# Shaping a minibinder for an Hpt domain

A histidine sits at the edge of our site, and histidine is the residue on which Hpt domains typically carry a phosphoryl group. The target is an Hpt domain-containing protein from Myxococcales, and the design is a helical minibinder of 76 residues.

Target sequence: MNVVGYGDERDRARAKLGMLRERFAERLRDRLGELSGLVERAHQEPSAGVLAEAVGAAHRLAGTAGSYGYVEVGEAAAALERSLTRIAGGQDEWEAALGAMSRAREAGP

Starting binder: MSEVDKVIEILEKLEKENPESEDLNEVIKLVKLVLNDPEKRPDFLDKIMEVLKNHLHSPPEKIAGELYKVVKEYLD

This is the structural model for those sequences.
């Protein structure tokens, strides 16, 4: 007996894709909020640990956001990572870092 | 072993190695569903294989995102 439902299977796949899209957007919002908080803490009370944490969070966001369809978030996160790395090396790049953080949040869901 | 079977084996290994990554595991379920569709495009398999070739050693969230992009393009 042939199973009727190749159209039904495609509809189920699309529904699951929609659920994943919503989950990815929610997770991206959470990561942007976390990253924003780390950047603010590092700016207000710098420490090597908080800066390293912020660099790592920016790096992960830069590497994944584009795959979920948020190319501008990924590009801004990469710029933020570069600026934060320079700040960790002793350079005053805070204007660039805060600008990149703002761009990432504005491009996000 | 067919190329589809090889890809499924790799995907199942990724599931086993990353049980904590819900995103990866859910996307892998989608990829398997599409691969099981007799009307799937031949290029879908090639694109999945390219993702695995390029990103197998990436963090699971990166793998999930790249697989998701291929599935989204196919289903949209």
């Amino acid at each position: 007996m042939n199973v009727v439902g190749y159209g039904d299977e495609r509809d189920r796949a699309r529904a699951k894709l929609g659920m994943l899209r919503e989950r990815f957007a929610e997770r991206l919002r959470d990561r942007l909020g976390e990253l924003s908080g780390l950047v603010e803490r590092a700016h207000q009370e710098p420490s090597a640990g908080v800066l390293a944490e912020a660099v790592g969070a920016a790096h992960r966001l830069a590497g994944t956001a584009g795959s979920y369809g948020y190319v501008e978030v990924g590009e801004a996160a990469a710029a933020l990572e570069r600026s934060l790395t320079r700040i960790a090396g002793g350079q005053d790049e805070w204007e660039a870092a805060l600008g990149a953080m703002s761009r990432a949040r504005e491009a996000g869901p | 072993m067919s190329e589809v079977d090889k890809v499924i084996e790799i995907l199942e290994k990724l599931e086993k190695e990353n049980p904590e990554s819900e995103d990866l595991n859910e996307v892998i379920k989608l990829v398997k569903l599409v691969l099981n569709d007799p009307e799937k495009r031949p290029d879908f398999l090639d694109k999945i294989m390219e993702v695995l070739k390029n990103h197998l050693h990436s963090p699971p969230e990166k793998i999930a995102g790249e697989l998701y992009k291929v599935v989204k393009e196919y289903l949209d």

Every structure and outcome here is computed, with no experiment behind it. Each candidate is compared with the template, the best design so far, and its substitutions carry forward only if it becomes the new template. Target residues are marked as such; all others are the binder's.

## 1. Gly65Gln and Asp76Gln

Q: Gly65 grazes target Ser67 and Tyr68, and Asp76 forms a salt bridge with target Arg21. May I ask whether Gly65Gln with Asp76Gln loosens the predicted hold?

A: Yes, the predicted hold is greatly reduced, and no reliable pose emerges. Crowding where glycine left room could be responsible, as could the loss of an ion pair.

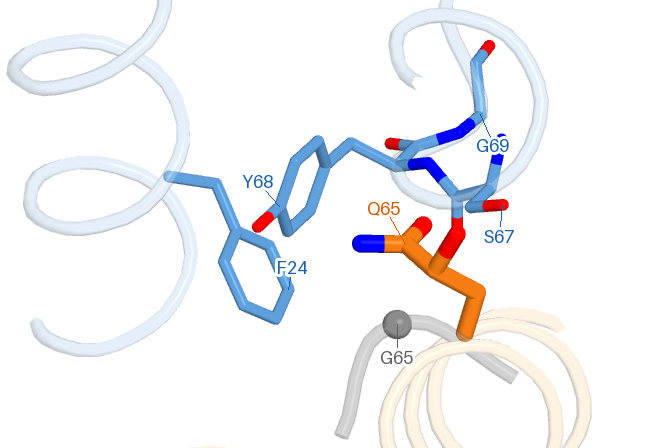
Gly65Gln beside target Phe24, Ser67 and Tyr68, with the old residue gray, the new one orange and target residues blue. Each close-up shows one of several predicted models, with close polar atoms joined by dashes; the text counts only contacts that most of the models share.

## 2. Asp23Tyr and Asp76Leu

Q: Asp23 pairs with target Arg23 and Arg27 and rests on target Phe24; Asp76 pairs with target Arg21. Up, down or flat: predicted binding after Asp23Tyr and Asp76Leu?

A: Down, with the binder's placement uncertain. Both substitutions remove a negative charge facing arginine, a plausible cost on such a basic surface.

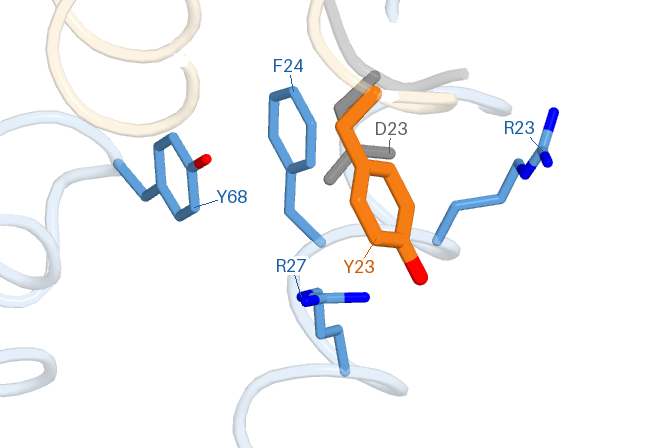
Asp23Tyr with target Arg23, Phe24 and Arg27.

## 3. Gly65His and Tyr68Asn

Q: Gly65 skims the target, while Tyr68 lies against target Leu17, Arg21 and Phe24. Assume Gly65His and Tyr68Asn are introduced. Is binding predicted to drop?

A: Yes, steeply, and the model settles on no pose. Small, polar asparagine probably cannot replace a ring's packing, though histidine may also be too bulky.

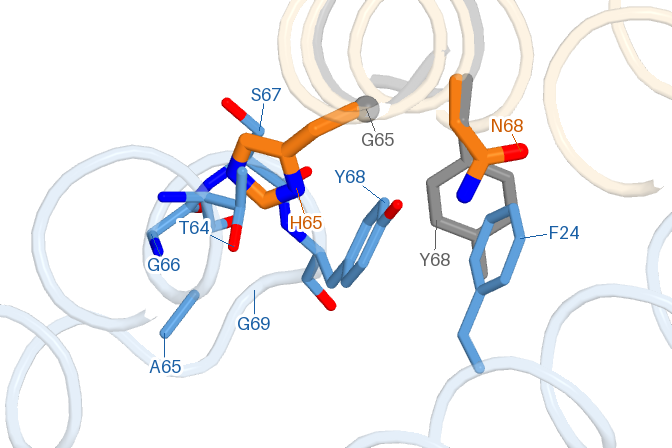
Tyr68Asn and Gly65His, laid onto the earlier design's pose, near target Phe24, Ser67 and Tyr68.

## 4. Pro38Tyr

Q: Pro38, in a loop, leans on target Tyr6. Does Pro38Tyr weaken the modelled hold?

A: No, the modelled hold is about the same. Tyr38 finds no lasting contact, Leu75 gains packing on target Arg14, and Asp37 nears the like-charged target Glu9. The proline's contact seems dispensable.

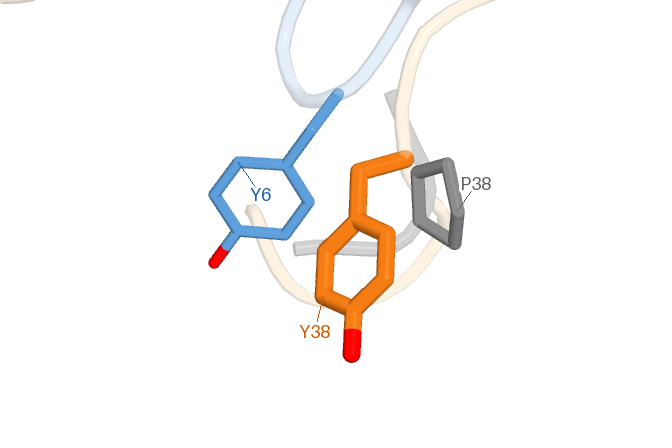
Pro38Tyr and target Tyr6.

## 5. Leu30Met and Tyr68Phe

Q: Leu30 nestles among target Ala13, Lys16, Leu17 and Leu20, and Tyr68 covers target Leu17, Arg21 and Phe24. Up, down or flat: expected binding after Leu30Met and Tyr68Phe?

A: Down, with no dependable pose to inspect. Flexible methionine may fit less well than branched leucine, but the two substitutions cannot be separated here.

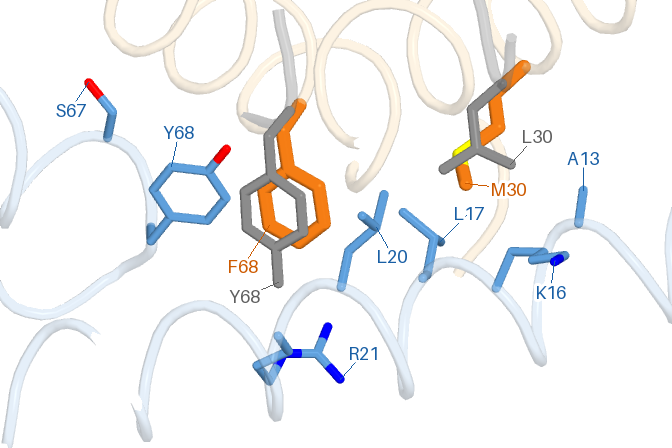
Leu30Met and Tyr68Phe with target Ala13, Lys16, Leu17, Leu20 and Arg21.

## 6. Gly65Leu and Tyr68Phe

Q: Gly65 brushes target Ser67 and Tyr68, and the binder's Tyr68 keeps its packing around target Leu17. Suppose we make Gly65Leu and Tyr68Phe. Is binding predicted to fall?

A: Yes, it is predicted to fall, and the pose is again unresolved. Glutamine, histidine and leucine at 65 all accompany losses, suggesting a tight space, although none is tested alone.

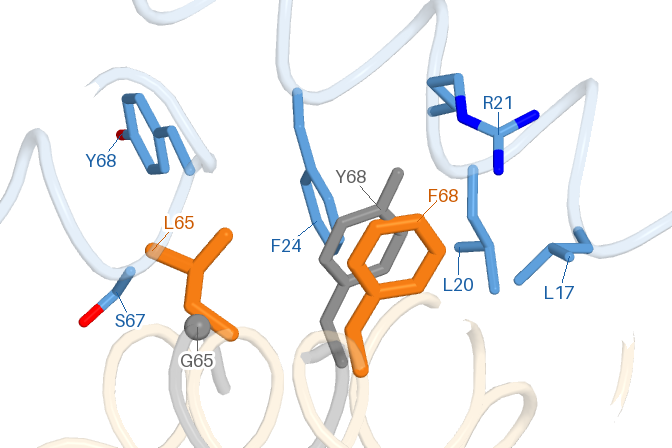
Gly65Leu and Tyr68Phe near target Leu17, Phe24, Ser67 and Tyr68.

## 7. Val71Ser

Q: Val71 only just reaches target Leu17. Might Val71Ser reduce the predicted hold?

A: No, the predicted hold becomes firmer, and this is the new template. Ser71 has no stable target contact, but Glu26 and Lys29 now pack on target Lys16, while Lys72 nears the like-charged target Arg21. The helices may settle differently, though the contacts offer no clear explanation.

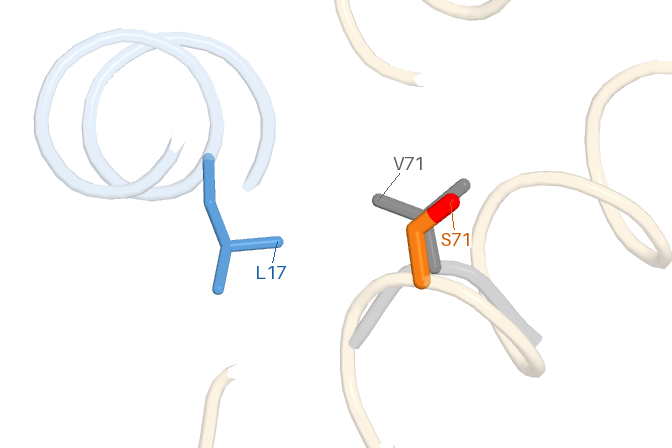
Val71Ser and target Leu17.

## 8. Pro38Asp and Lys62Asn

Q: In this template Pro38 makes no lasting contact, and Lys62 grazes target Ser67. Up, down or flat: predicted binding after Pro38Asp and Lys62Asn?

A: Down. Asp38 stays clear of the target, and Asn62 merely brushes target Gly63 and Thr64. These contacts leave the loss unexplained.

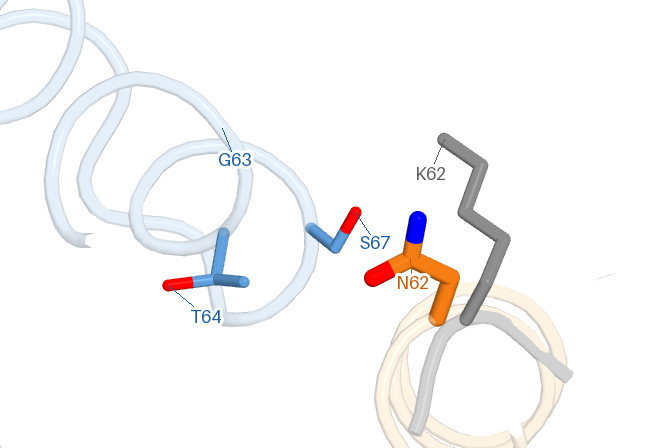
Lys62Asn with target Gly63, Thr64 and Ser67.

## 9. Glu26Arg and Leu75Phe

Q: Glu26 pairs with target Lys16 and packs on target Leu20. Leu75 rests on target Ala13, Arg14 and Leu17, with a backbone hydrogen bond to that arginine. Assume Glu26Arg and Leu75Phe. Is binding predicted to drop?

A: Yes, it is predicted to drop. Arg26 loses the salt bridge and sits beside target Arg23, positive against positive. Phe75 reaches target Arg10 but loses the hydrogen bond. Either change could outweigh the added packing.

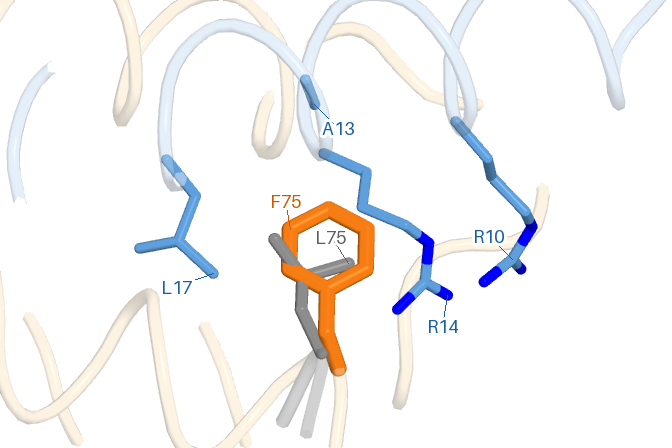
Leu75Phe among target Arg10, Ala13, Arg14 and Leu17.

## 10. Leu30Ile and Lys62Glu

Q: Leu30 touches target Ala13, Lys16, Leu17 and Leu20, while Lys62 skims target Ser67. Do Leu30Ile and Lys62Glu loosen the modelled hold?

A: No, the modelled hold becomes much firmer, giving a new template. Ile30 packs on target Lys16 and Leu17, and Glu62 on target Gly63. Asp23 and Val27 gain target Leu20 and Ser71 gains target Leu17, while Asp23 leaves target Phe24 and Glu26 leaves target Lys16. A better seat on the target's leucines is plausible, but neither substitution can take sole credit.

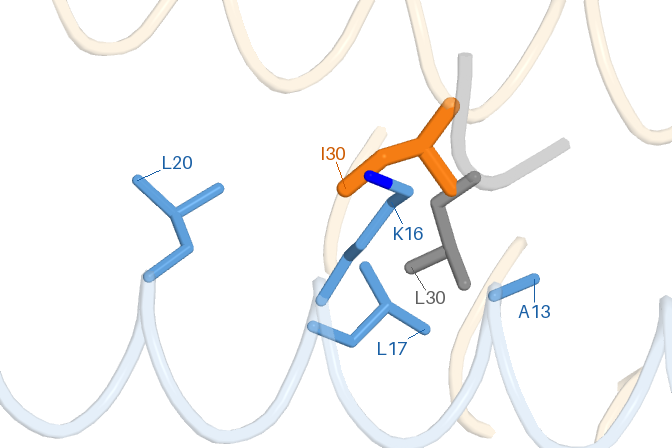
Leu30Ile with target Ala13, Lys16, Leu17 and Leu20.

## 11. Leu33Phe and Leu45Ala

Q: Leu33 packs on target Glu9 and Ala13; Leu45, in the third helix, has no steady target contact. Up, down or flat: expected binding after Leu33Phe and Leu45Ala?

A: Sharply down. Yet Phe33 extends to target Tyr6 and Arg10, and Asp37 hydrogen-bonds to target Tyr6 as Pro38 and Glu39 let go of it. Ala45 stays away from the target, so shrinking that leucine may undermine the binder's own fold.

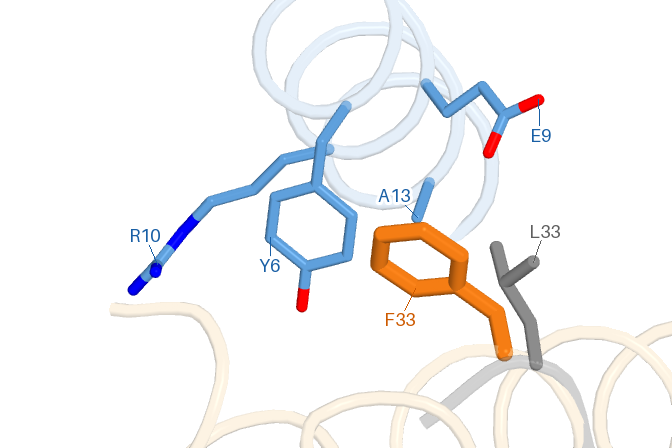
Leu33Phe, with the old binder laid onto the new pose, beside target Tyr6, Glu9, Arg10 and Ala13.

## 12. Leu33Phe and Glu66Lys

Q: Leu33 still meets target Glu9 and Ala13, and Glu66 brushes target Ser67. Suppose we combine Leu33Phe with Glu66Lys. Is binding predicted to drop?

A: No, it is predicted to rise, and this becomes the template. Phe33 again spans target Tyr6, Glu9, Arg10 and Ala13, Asp37 again bonds to that tyrosine, and Glu26 gains packing on target Leu20. Lys66 only skims target Ser67. The broad ring is the likelier contributor, though it is never tested alone, and Leu45Ala now looks responsible for the previous loss.

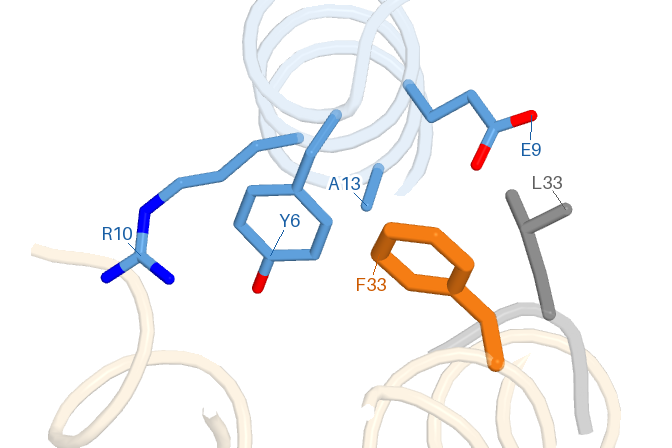
Leu33Phe against target Tyr6, Glu9, Arg10 and Ala13.

## 13. Glu62Gln

Q: Glu62 lies against target Gly63. May I ask whether Glu62Gln reduces the predicted hold?

A: No, the predicted hold is essentially unaffected. Gln62 keeps that contact, and the binder's Tyr68 adds target Ser67. The negative charge appears unnecessary.

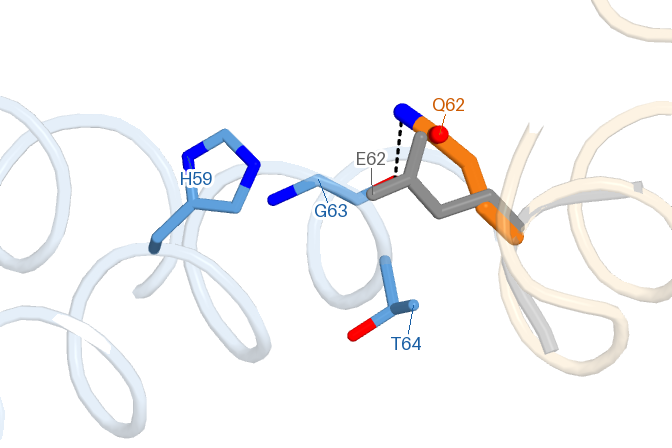
Glu62Gln near target His59, Gly63 and Thr64.

## 14. Glu62Met

Q: Return to Glu62, resting on target Gly63. Up, down or flat: modelled binding after Glu62Met?

A: Flat. Methionine covers the same glycine, so a polar tip seems optional too.

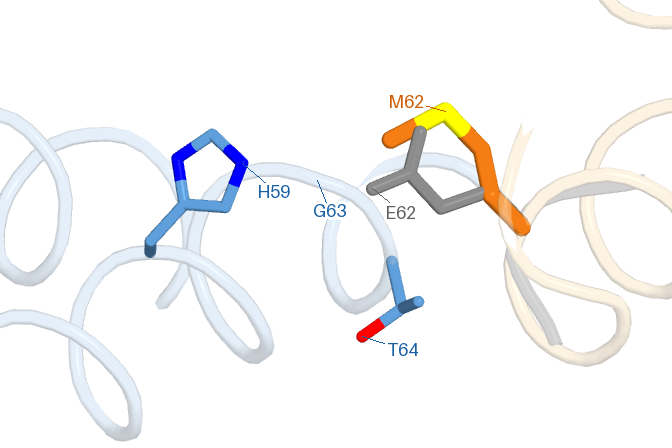
Glu62Met near target His59, Gly63 and Thr64.

## 15. Tyr68Phe

Q: The binder's Tyr68 now packs on target Leu17, Arg21 and Tyr68. Assume Tyr68Phe alone. Is binding predicted to drop?

A: No, it is predicted to stay level. Phe68 keeps those partners and adds target Leu20, so the hydroxyl seems expendable. This casts suspicion on Leu30Met and Gly65Leu in the earlier pairs, although the template has since changed.

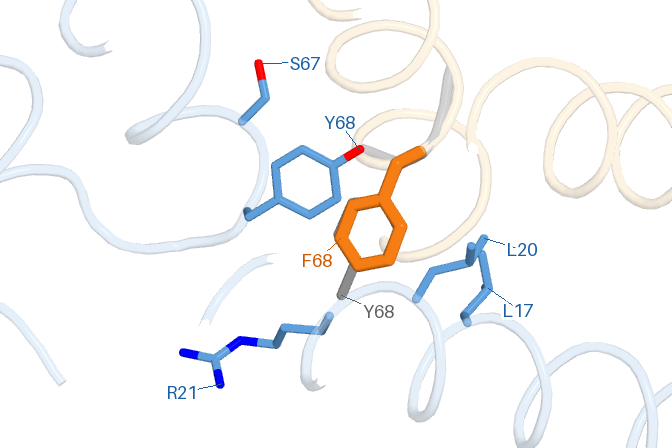
Tyr68Phe with target Leu17, Leu20, Arg21 and Tyr68.

## 16. Glu22Tyr and Asp23Glu

Q: Glu22 packs on target Arg23, while Asp23 touches target Leu20 and pairs with target Arg23 and Arg27. Do Glu22Tyr and Asp23Glu weaken the expected hold?

A: No, the expected hold barely changes. Glu23 keeps the salt bridges, Tyr22 takes over its contact with target Leu20, and Glu26 switches its pairing from target Arg23 to target Lys16. Preserving the acid probably matters more than its length.

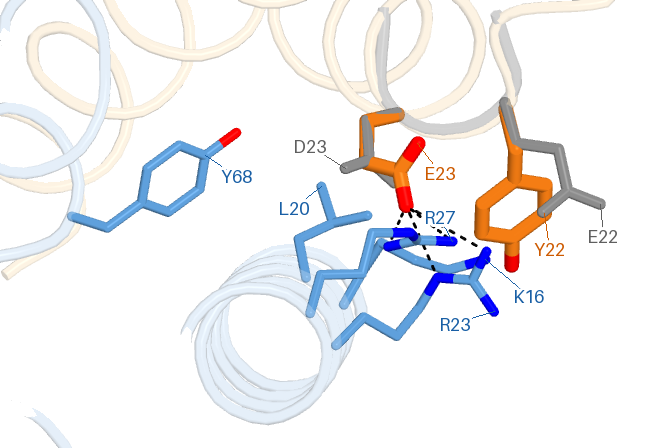
Glu22Tyr and Asp23Glu with target Lys16, Leu20, Arg23 and Arg27.

## 17. Asp37Asn and Glu61Leu

Q: Asp37 hydrogen-bonds to target Tyr6. Glu61 pairs with target Arg31 and Arg60 and rests on target Thr64. Up, down or flat: predicted binding after Asp37Asn and Glu61Leu?

A: Down. Asn37 preserves its hydrogen bond, but Leu61 retains only target Thr64. The missing salt bridges are the likelier cause.

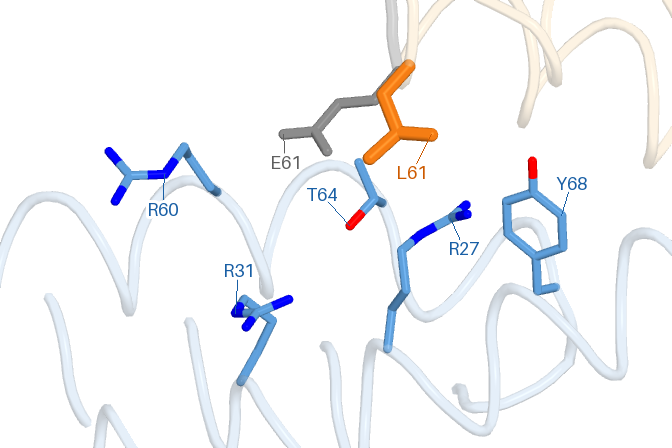
Glu61Leu with target Arg31, Arg60 and Thr64.

## 18. Glu62Arg and Tyr74Trp

Q: Glu62 sits on target Gly63, and Tyr74 grazes target Arg10. Suppose we introduce Glu62Arg and Tyr74Trp. Is binding predicted to fall?

A: No, it is predicted to stay about level. Arg62 hydrogen-bonds to target His59, and Trp74 makes a backbone hydrogen bond with target Arg10. Such bonds may only replace ones made with water.

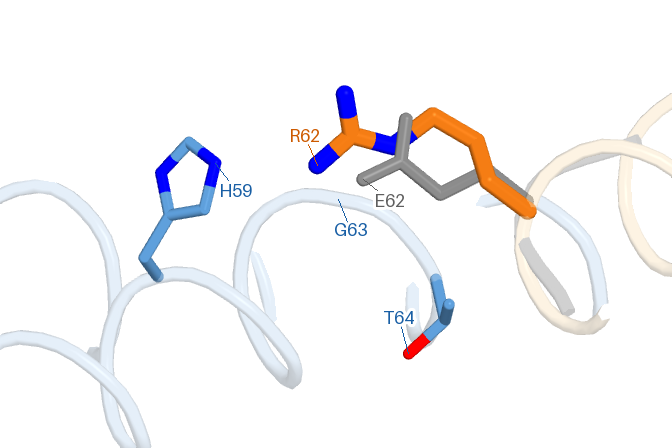
Glu62Arg beside target His59, Gly63 and Thr64.

## 19. Ser71Asn

Q: Ser71 packs on target Leu17. Does Ser71Asn loosen the predicted hold?

A: No, the predicted hold is much the same. Asn71 touches the same leucine, suggesting that either small polar residue will serve.

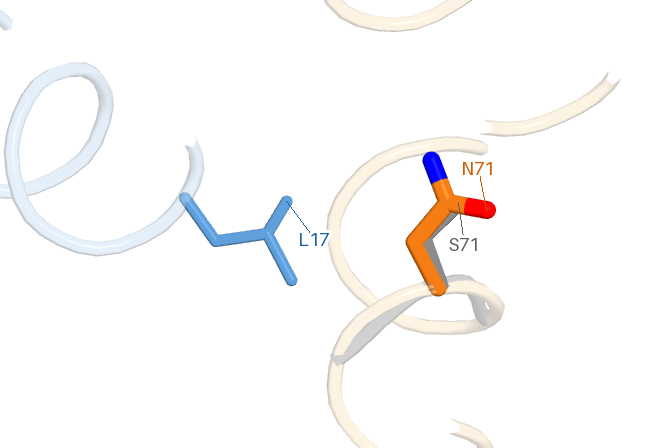
Ser71Asn and target Leu17.

## What this target wants

The best design is candidate 12, carrying Leu30Ile, Leu33Phe, Lys62Glu, Glu66Lys and Val71Ser. Its interface is modelled with confidence, and its predicted binding is far better than the starting binder's.

Final binder: MSEVDKVIEILEKLEKENPESEDLNEVIKIVKFVLNDPEKRPDFLDKIMEVLKNHLHSPPEEIAGKLYKVSKEYLD

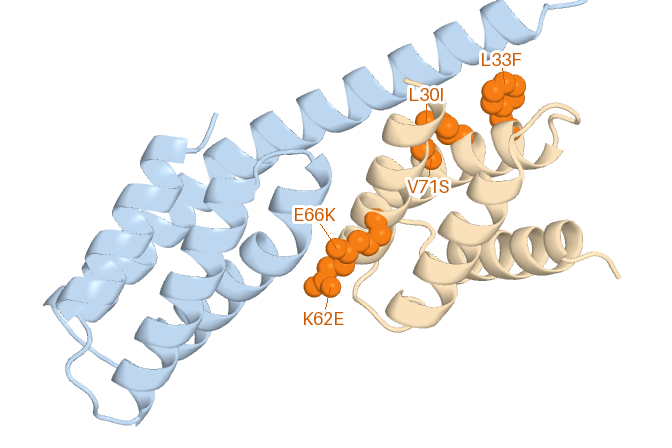
The final complex, with the target pale blue, the binder pale orange and side chains that differ from the start as orange spheres.

The predictions favor a nonpolar center over target Ala13, Leu17 and Leu20, supplied by Val27, Ile30, Leu75 and an aromatic ring at 68, either tyrosine or phenylalanine. Phe33 extends this cover to target Tyr6, where position 37 offers a hydrogen bond, and a small polar residue suits position 71.

Around that center, they favor acids facing the target's basic side chains: positions 23 and 26 toward target Arg23, with 23 also reaching target Arg27, and position 61 toward target Arg31 and Arg60. Position 62 accepts long side chains of varied charge.

They disfavor removing those acids or Asp76, enlarging Gly65, putting asparagine at 68 or methionine at 30, and shrinking Leu45. These cautions come from paired substitutions, so each remains an inference.